Interviewer: The target is the metallothiol transferase FosB from Bacillota: MIKGINHITYSVSNIAKSIEFYRDILGADILVESETSAYFNLGGIWLALNEEKNIPRSEIKYSYTHIAFTISDNDFEDWYNWLKENEVNILEGRDRDIRDKKSIYFTDLDGHKLELHTGSLEDRLSYYKEAKPHMNFYI

The starting binder is an antibody Fv: VH: QVQLVQSGAEVKKPGASVKVSCKAFGYFINKQDIHWVRQAPGQGLEWVGWINLNSGDTNYAQKFQGRVTMTRDTSISTAYMELSRLRSDDTAVYYCARAPVGSLEFKIWGQGTMVTVSS VL: DIQMTQSPSSVSASVGDRVTIACRASESVGWKLNWYQQRPGKAPQLLIYAASNLQSGVPSRFSGSGSGTDFTLTINSLQPEDFATYYCQQAYREPTTFGGGTKLEIK

Co-folded model of the target and the binder:
């Protein structure tokens, strides 16, 4: 039986700059560091970075594949302004109902897509069960 | 913008104490150490110590142990450095600088506070 | 404590010159070596971190190299605004320590 997410690994082009991004901008706690790798605790998740220079990375730009992390609603504006101040690549949002809750979509230095989200699965299900009766709900 | 803003210049007599403030703006303070670095006129940089704005934990360079006290007020995101029993060779510009906890990369510096100790 | 030795203590050079500043640590600091620029009357500014990475906004004429105990800051095609004092700093272990500085004077 799968018991949960063990870790997430990202291939990065420059370990020092990526440590700056995850540690200093996203506030990850660094646990292990070498000249080409790092382990973090980011929101209770083991995040691993491995440096791989000079590999193709253009394909990642075309995918919606991303990881979402939870932030409180009270912190949303502070996070948005913080990411802007640090010149993070913030992706354009789409029009959303207030019950969709808030999200910031952005990338790291190598194009890995990330999301900060203020809602939960329970919030989404409550909204969709009321507003989207064409969907099939098994929970 | 993230900034560190320090209190104004001080003139003190030998034997007095001085307390310099450093206010942080636009920043998640629970992930911060505020470091203090001084520079005597015409001289290099000397690390004094740090304080964590969230926990209040401190670490001081051995040279200043017993004469320096660092405190903070989390409600106004401000760190303080107090140096006691001042002598003329404490005359320096005192900088605060920000680093994430466990980091010694000083990306953001205050403007400096000149402390002059003269009779 | 890890002692940081910079050389030269001062250098005078012309616009367009290439300038090299050396920094030596008394014991290995790995890649944990930073460089700062300090213009007269101003606070230091981080120039290079982790031995070779330029801080955001730093012109590409600056570069850093080295590891372990021996490090070099290089300025290619010196500009008038590069008149400043440069400090290395080991970020490997507390107490963090700085080199004695190198004063760069532009002729």
């Amino acid at each position: 039986m799968i018991k949960g997410i063990n870790h997430i690994t990202y291939s990065v082009s420059n370990i020092a700059k990526s440590i700056e991004f995850y540690r200093d901008i996203l506030g990850a706690d660094i646990l292990v560091e070498s000249e080409t790798s790092a382990y973090f605790n980011l929101g209770g998740i083991w995040l691993a970075l491995n440096e791989e220079k000079n590999i193709p990375r253009s394909e990642i730009k075309y995918s919606y594949t991303h990881i979402a992390f939870t932030i409180s609603d009270n912190d949303f504006e502070d996070w948005y302004n913080w990411l802007k101040e640090n010149e993070v690549n913030i992706l354009e949002g789409r029009d959303r109902d207030i019950r969709d809750k808030k999200s910031i979509y952005f990338t790291d230095l190598d194009g890995h897509k990330l999301e900060l989200h203020t809602g939960s699965l329970e919030d989404r299900l409550s909204y969709y069960k009321e507003a989207k009766p064409h969907m099939n709900f098994y929970i | 913008q993230v900034q560190l803003v320090q209190s104004g210049a001080e003139v003190k007599k030998p034997g007095a104490s001085v307390k310099v403030s450093c206010k942080a703006f636009g920043y998640f303070i629970n992930k911060q150490d505020i470091h203090w670095v001084r520079q005597a006129p015409g001289q290099g940089l000397e690390w004094v110590g740090w304080i964590n704005l969230n926990s209040g934990d401190t670490n001081y360079a051995q040279k200043f142990q017993g004469r320096v006290t660092m405190t903070r007020d989390t409600s106004i995101s401000t760190a303080y450095m107090e140096l006691s029993r001042l002598r003329s060779d404490d005359t320096a510009v005192y900088y605060c600088a920000r680093a994430p906890v466990g980091s010694l990369e000083f990306k953001i510096w205050g403007q400096g506070t000149m402390v002059t100790v003269s009779s | 404590d890890i002692q940081m030795t910079q050389s030269p203590s001062s250098v005078s050079a012309s616009v367009g010159d290439r300038v090299t500043i050396a920094c030596r640590a008394s014991e290995s600091v790995g890649w944990k070596l930073n460089w700062y620029q300090q213009r007269p009357g101003k606070a230091p500014q981080l120039l290079i971190y982790a031995a070779s990475n330029l801080q955001s906004g730093v012109p590409s004429r600056f570069s850093g190299s080295g590891s372990g105990t021996d490090f070099t800051l290089t300025i290619n095609s010196l500009q008038p605004e590069d008149f400043a004092t440069y400090y290395c700093q080991q970020a490997y272990r507390e107490p963090t320590t700085f080199g004695g500085g190198t004063k760069l004077e532009i002729k």

Where do they meet?

Designer: Along a largely acidic surface that includes E20, D24, D29 and E33, with an aromatic patch at W79 and W82. Target residues have no prefix, while H: and L: mark the antibody's heavy and light chains, each numbered sequentially. All structures and binding effects here are computed predictions, not experimental results.

Interviewer: What does the replacement H:K31N do?

Designer: This CDR-H1 lysine rests on G27, hydrogen-bonds to its backbone and forms a salt bridge with D29. With asparagine, predicted binding is stronger, making this variant the current lead. H:N31 hydrogen-bonds to D29, and H:I29 settles against G27, W79 and W82 as H:Y27 leaves W82. That repacking may explain the gain.

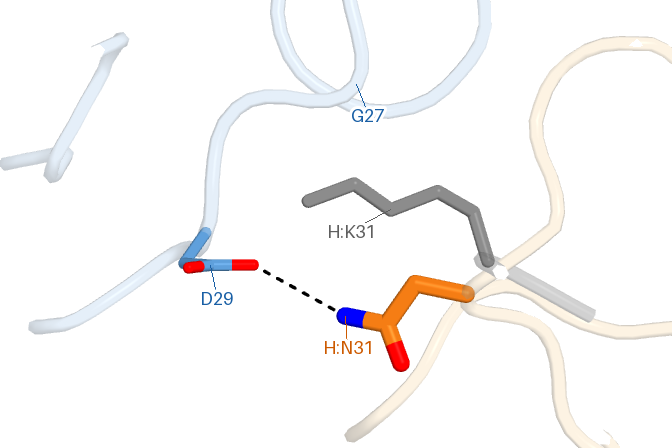
H:K31N beside G27 and D29, with the old side chain gray, the new one orange and target residues blue. In every panel, a dashed line is a polar contact in that particular model; the text follows the consensus of the predictions, so the two can differ.

Interviewer: And H:Q32Y, next door?

Designer: The glutamine has no consistent target contact. Tyrosine is predicted to be neutral and is not kept. It hydrogen-bonds to the D24 backbone, and H:N31 to that of A28, perhaps only repaying the cost of displacing water.

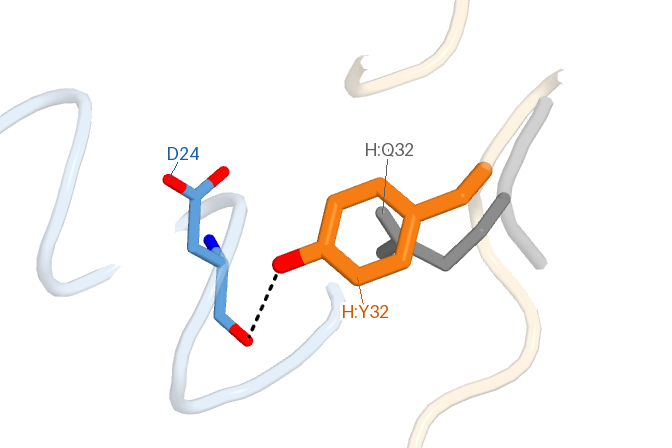
H:Q32Y shown with D24.

Interviewer: What about H:F28R+H:K107T?

Designer: H:F28 lies against D78, W79 and W82, while H:K107 in CDR-H3 pairs with E20 and D24, close to the positive R23. Predicted affinity falls sharply, and the current lead stays. No reliable pose emerges. Losing aromatic packing and losing salt bridges could both hurt, but their shares cannot be separated.

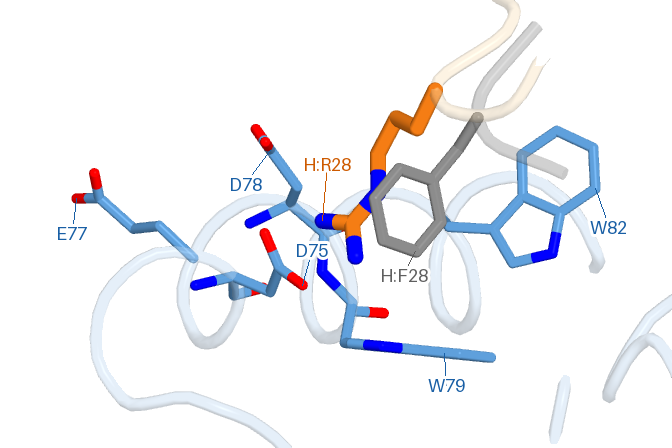
H:F28R overlaid on the earlier design's pose, near D78, W79 and W82.

Interviewer: How does H:L53P+H:G102K fare?

Designer: Neither H:L53 in CDR-H2 nor H:G102 in CDR-H3 steadily touches the target. Predicted affinity rises, and both replacements enter the current lead. H:K102 forms a salt bridge with D29, leans on I30 and hydrogen-bonds to its backbone. H:I29 also reaches I25, while H:N31 meets G27 and bonds to the R23 backbone. A lysine suits this acidic surface, though the proline may contribute too.

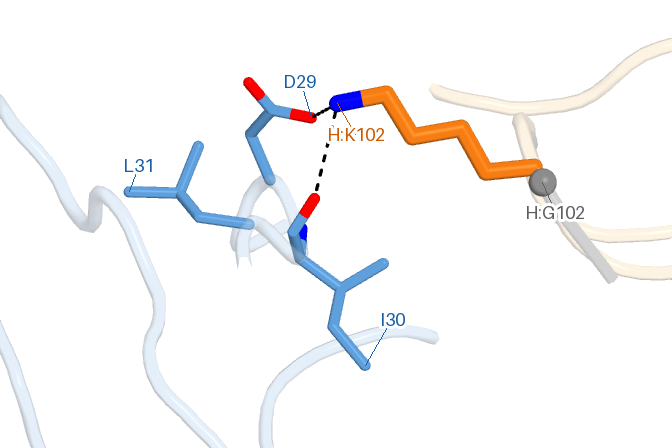
H:G102K with D29, I30 and L31.

Interviewer: What does H:Q32Y do in this background?

Designer: The glutamine now grazes D24. Predicted binding is again about the same, so glutamine stays. Tyrosine also only brushes D24, while H:I29 loses I25 and G27 and H:N31 loses its R23 bond. Those contacts can apparently go at little net cost.

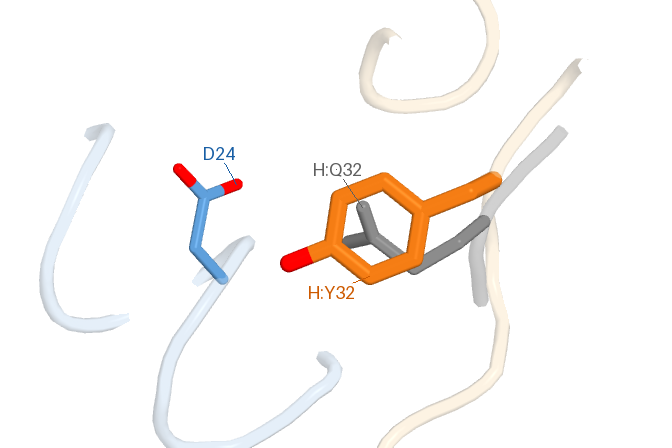
H:Q32Y next to D24.

Interviewer: What happens with H:I29L+H:N31D?

Designer: H:I29 touches I25, G27, W79 and W82, and H:N31 contacts G27 and the R23 backbone. The pair is predicted to be highly deleterious and is dropped. There is no dependable pose to inspect, but aspartate near D29 could cause repulsion. The leucine's own effect is unknown.

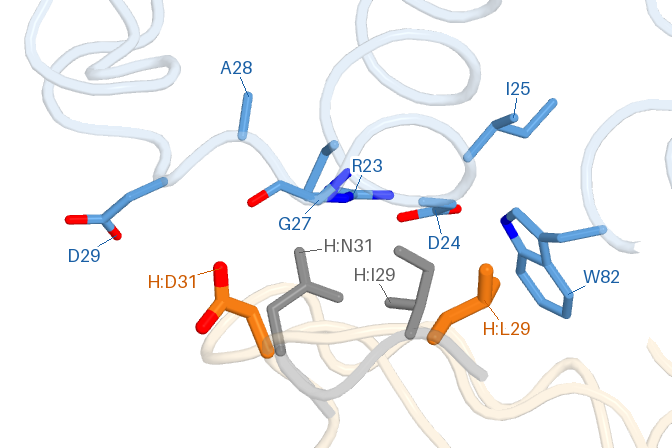
H:I29L+H:N31D superimposed on the earlier design's pose, near R23, I25, G27, D29 and W82.

Interviewer: And H:N31D alone?

Designer: It replaces the same amide that bonds to R23 and rests on G27. Predicted binding is far weaker than the current lead's, again without a trustworthy pose, so aspartate suffices for a large loss. Its charged side chain cannot donate a hydrogen bond to a backbone carbonyl, which probably compounds any repulsion.

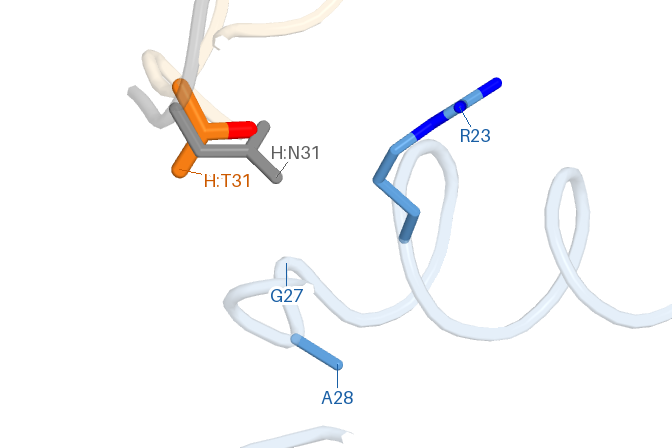
H:N31T with R23, G27 and A28.

Interviewer: One variant falls between those two in the series, H:N31T+L:A50H. How does it compare?

Designer: Besides the asparagine at R23 and G27, it changes a CDR-L2 alanine that skims A16. As with H:N31D, predicted affinity is much lower than the current lead's. Threonine keeps G27 but lacks the backbone bond, H:I29 loses I25 and G27, and histidine only brushes A16 and E33. Threonine's shorter reach may matter, although neither replacement is isolated.

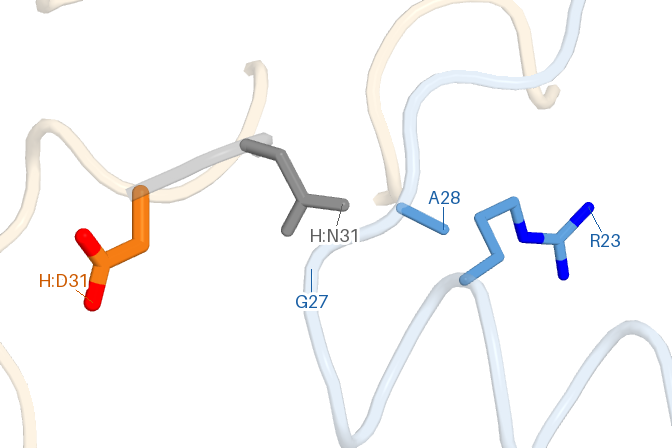
H:N31D placed on the earlier design's pose, with R23, G27 and A28.

Interviewer: What about H:F28P+H:Q32L?

Designer: The phenylalanine covers D78, W79 and W82, and the glutamine lightly touches D24. This variant is predicted to be very damaging. Proline meets the same residues, leucine finds no steady partner, and H:P100 gains D24. However, H:I29 loses I25 and W82, and H:N31 its R23 bond. Proline may substitute poorly for a broad aromatic face, though leucine could share the blame.

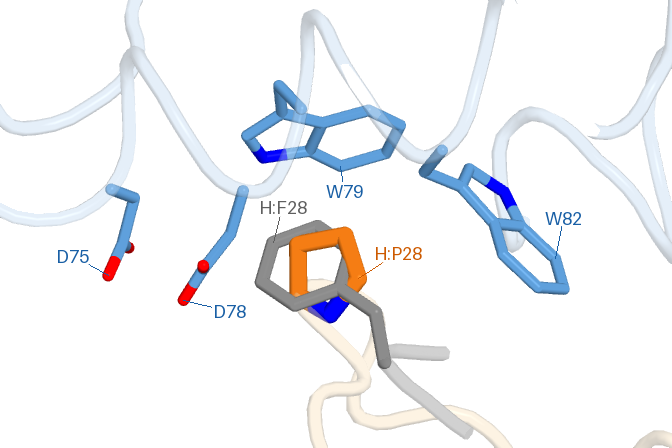
H:F28P with D75, D78, W79 and W82.

Interviewer: How does H:N31L compare?

Designer: It exchanges the amide at R23 and G27 for a similarly sized hydrocarbon. Predicted affinity falls steeply. Leucine still touches G27 but cannot make the hydrogen bond, and H:I29 slips off I25 and G27. This suggests the position needs a well-placed donor.

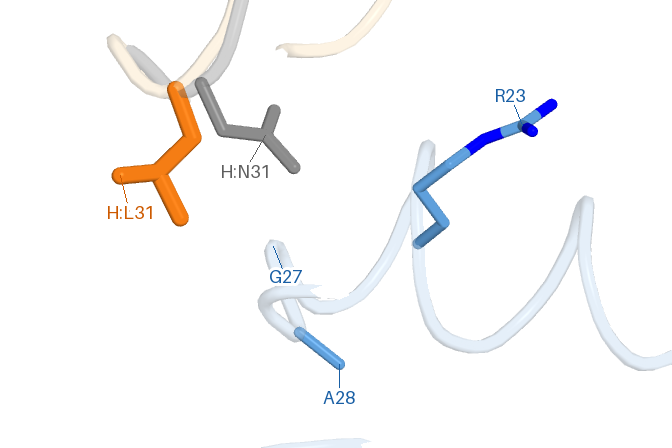
H:N31L beside R23, G27 and A28.

Interviewer: And H:P100Q, in CDR-H3?

Designer: The proline sits against R23. With glutamine, predicted binding is much weaker. It touches both R23 and D24, while H:I29 loses I25 and G27 and H:N31 its backbone bond. The neutral H:Q32Y shows those same losses, so contacts do not explain this result. Proline may help hold the loop's shape.

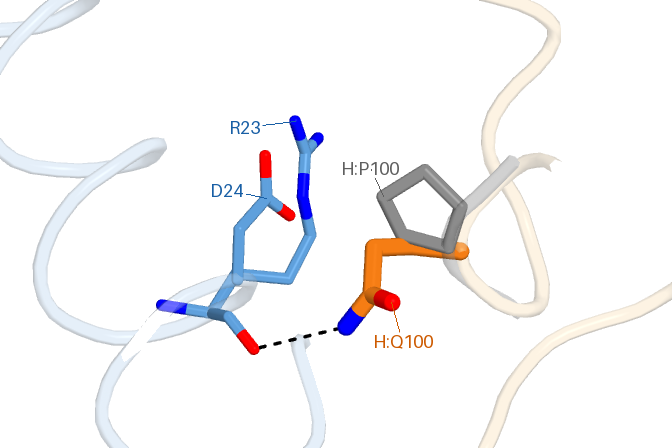
H:P100Q with R23 and D24.

Interviewer: What does H:I29N do?

Designer: The isoleucine spans I25, G27 and both tryptophans of the aromatic patch. Asparagine is predicted to be deleterious. It only grazes I25, L26 and G27, and the H:N31 bond to R23 disappears. A small polar group probably cannot replace hydrophobic packing against those rings.

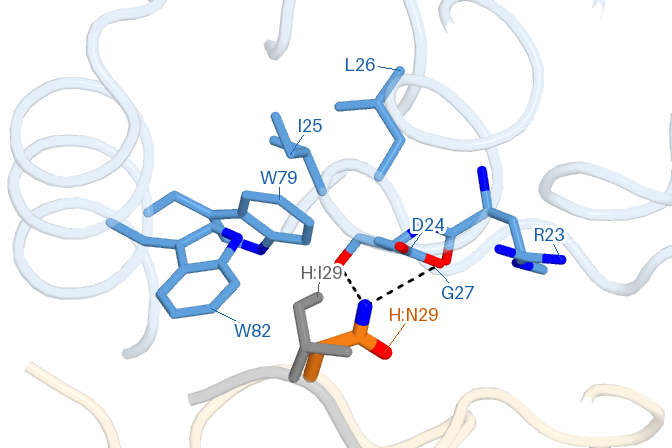
H:I29N among I25, L26, G27, W79 and W82.

Interviewer: What about H:N31K+H:A99S?

Designer: H:N31 engages R23 and G27, whereas H:A99 in CDR-H3 has no stable target contact. The pair is predicted to be tolerated without gain, leaving the current lead unchanged. Lysine recovers its G27 packing, backbone bond and D29 salt bridge, and serine finds no partner. H:I29 loses I25 and G27, and H:K102 loses D29, so the lysines may compete for one carboxylate.

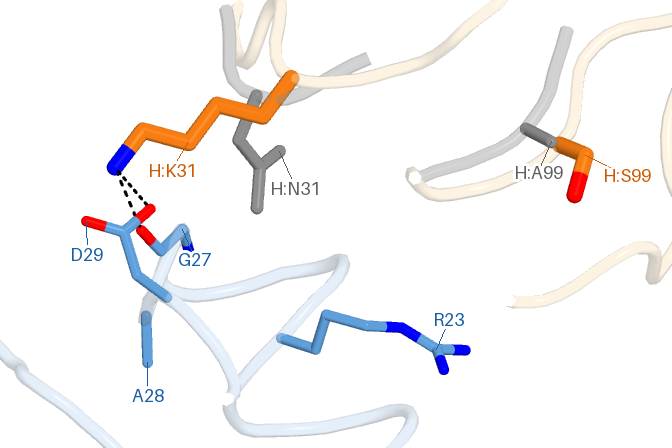
H:N31K+H:A99S with R23, G27, A28 and D29.

Interviewer: On the light chain, how does L:W31K+L:Y49W fare?

Designer: L:W31 in CDR-L1 lies across E33, S34 and E35. The framework residue L:Y49 touches A16 and hydrogen-bonds to E20. Predicted affinity is lower, so neither replacement stays. Lysine scarcely reaches E35, the new tryptophan meets A16 and E20 without that bond, and L:N53 loses its bond to N14. Added positive charge apparently fails to offset these losses.

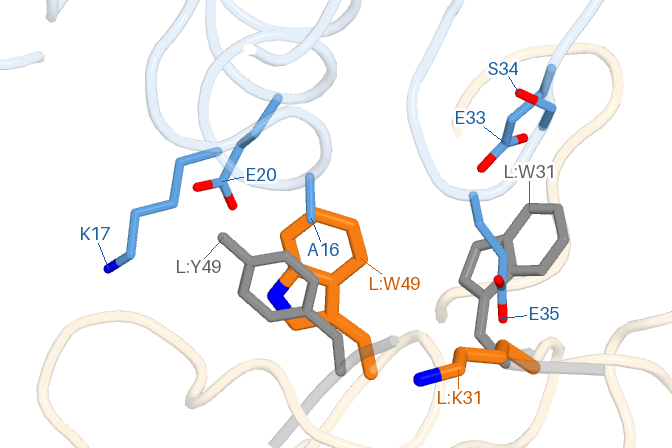
L:W31K+L:Y49W with A16, E20, E33, S34 and E35.

Interviewer: And H:N31K+L:Q55R?

Designer: The asparagine contacts R23 and G27, and L:Q55 in CDR-L2 just brushes E20. This pair is predicted to be advantageous and joins the current lead. H:K31 engages G27 and D29, with the same losses at H:I29 and H:K102 as before. Because H:N31K+H:A99S is neutral, arginine is the likelier contributor, yet it makes no steady contact. Longer-range attraction to the acidic surface is one possibility.

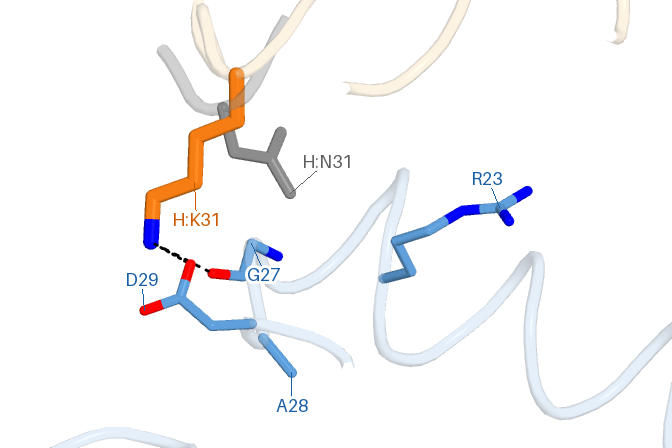
H:N31K near R23, G27, A28 and D29.

Interviewer: What happens with H:K107R+L:A50F?

Designer: The lysine bridges E20 and D24, and the alanine skims A16. Predicted binding is weaker, and the pair is dropped. Arginine keeps both salt bridges and leans on E20, but approaches R23. Phenylalanine rests on A16, and the L:L54 backbone bonds to K17. Repulsion from R23 or the ring's bulk might outweigh the added contacts.

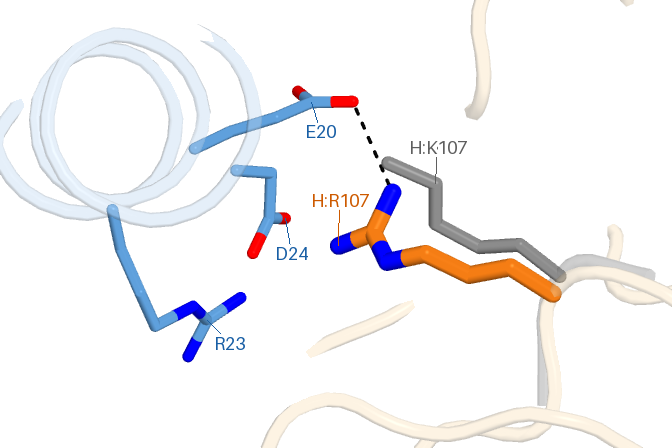
H:K107R with E20, R23 and D24.

Interviewer: Which design ranks highest overall?

Designer: The one carrying H:L53P+H:G102K+L:Q55R, with H:K31 as at the start. Its modelled interface is confident, and its predicted binding is far stronger than the starting design's. Its sequence is: VH: QVQLVQSGAEVKKPGASVKVSCKAFGYFINKQDIHWVRQAPGQGLEWVGWINPNSGDTNYAQKFQGRVTMTRDTSISTAYMELSRLRSDDTAVYYCARAPVKSLEFKIWGQGTMVTVSS VL: DIQMTQSPSSVSASVGDRVTIACRASESVGWKLNWYQQRPGKAPQLLIYAASNLRSGVPSRFSGSGSGTDFTLTINSLQPEDFATYYCQQAYREPTTFGGGTKLEIK

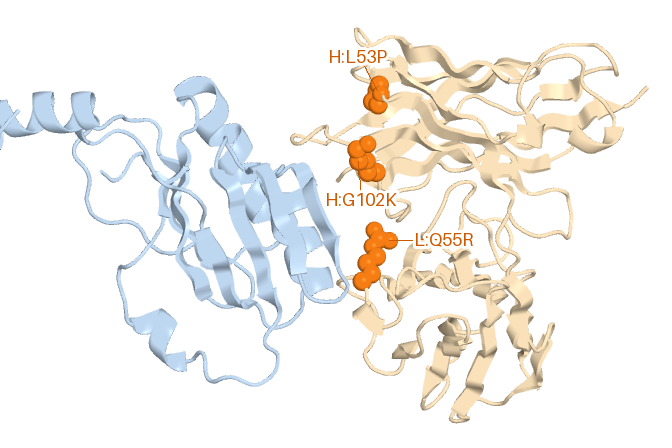
The whole final complex, with the target pale blue, the binder pale orange and side chains that differ from the start as orange spheres.

Interviewer: What does this target want from a binder?

Designer: The predictions favor aromatic H:F28 and hydrophobic H:I29 against W79 and W82, H:P100 against R23, and a donor that reaches the target backbone, either H:K31 or H:N31. Complementary charges pair H:K107 with E20 and D24, H:E105 with R23, and L:K32 with E33. L:W31 supplies a broad ring across E33 to E35, while L:Y49 and L:N53 supply hydrogen bonds.

Added positive charge at H:K102 and L:R55 accompanies predicted gains, though neither is tested alone or ranks among the final steady contacts. The predictions argue against aspartate or leucine in place of H:K31, asparagine for H:I29 and glutamine for H:P100. Every variant that gives up H:F28 or L:W31 also fares worse, always alongside another replacement.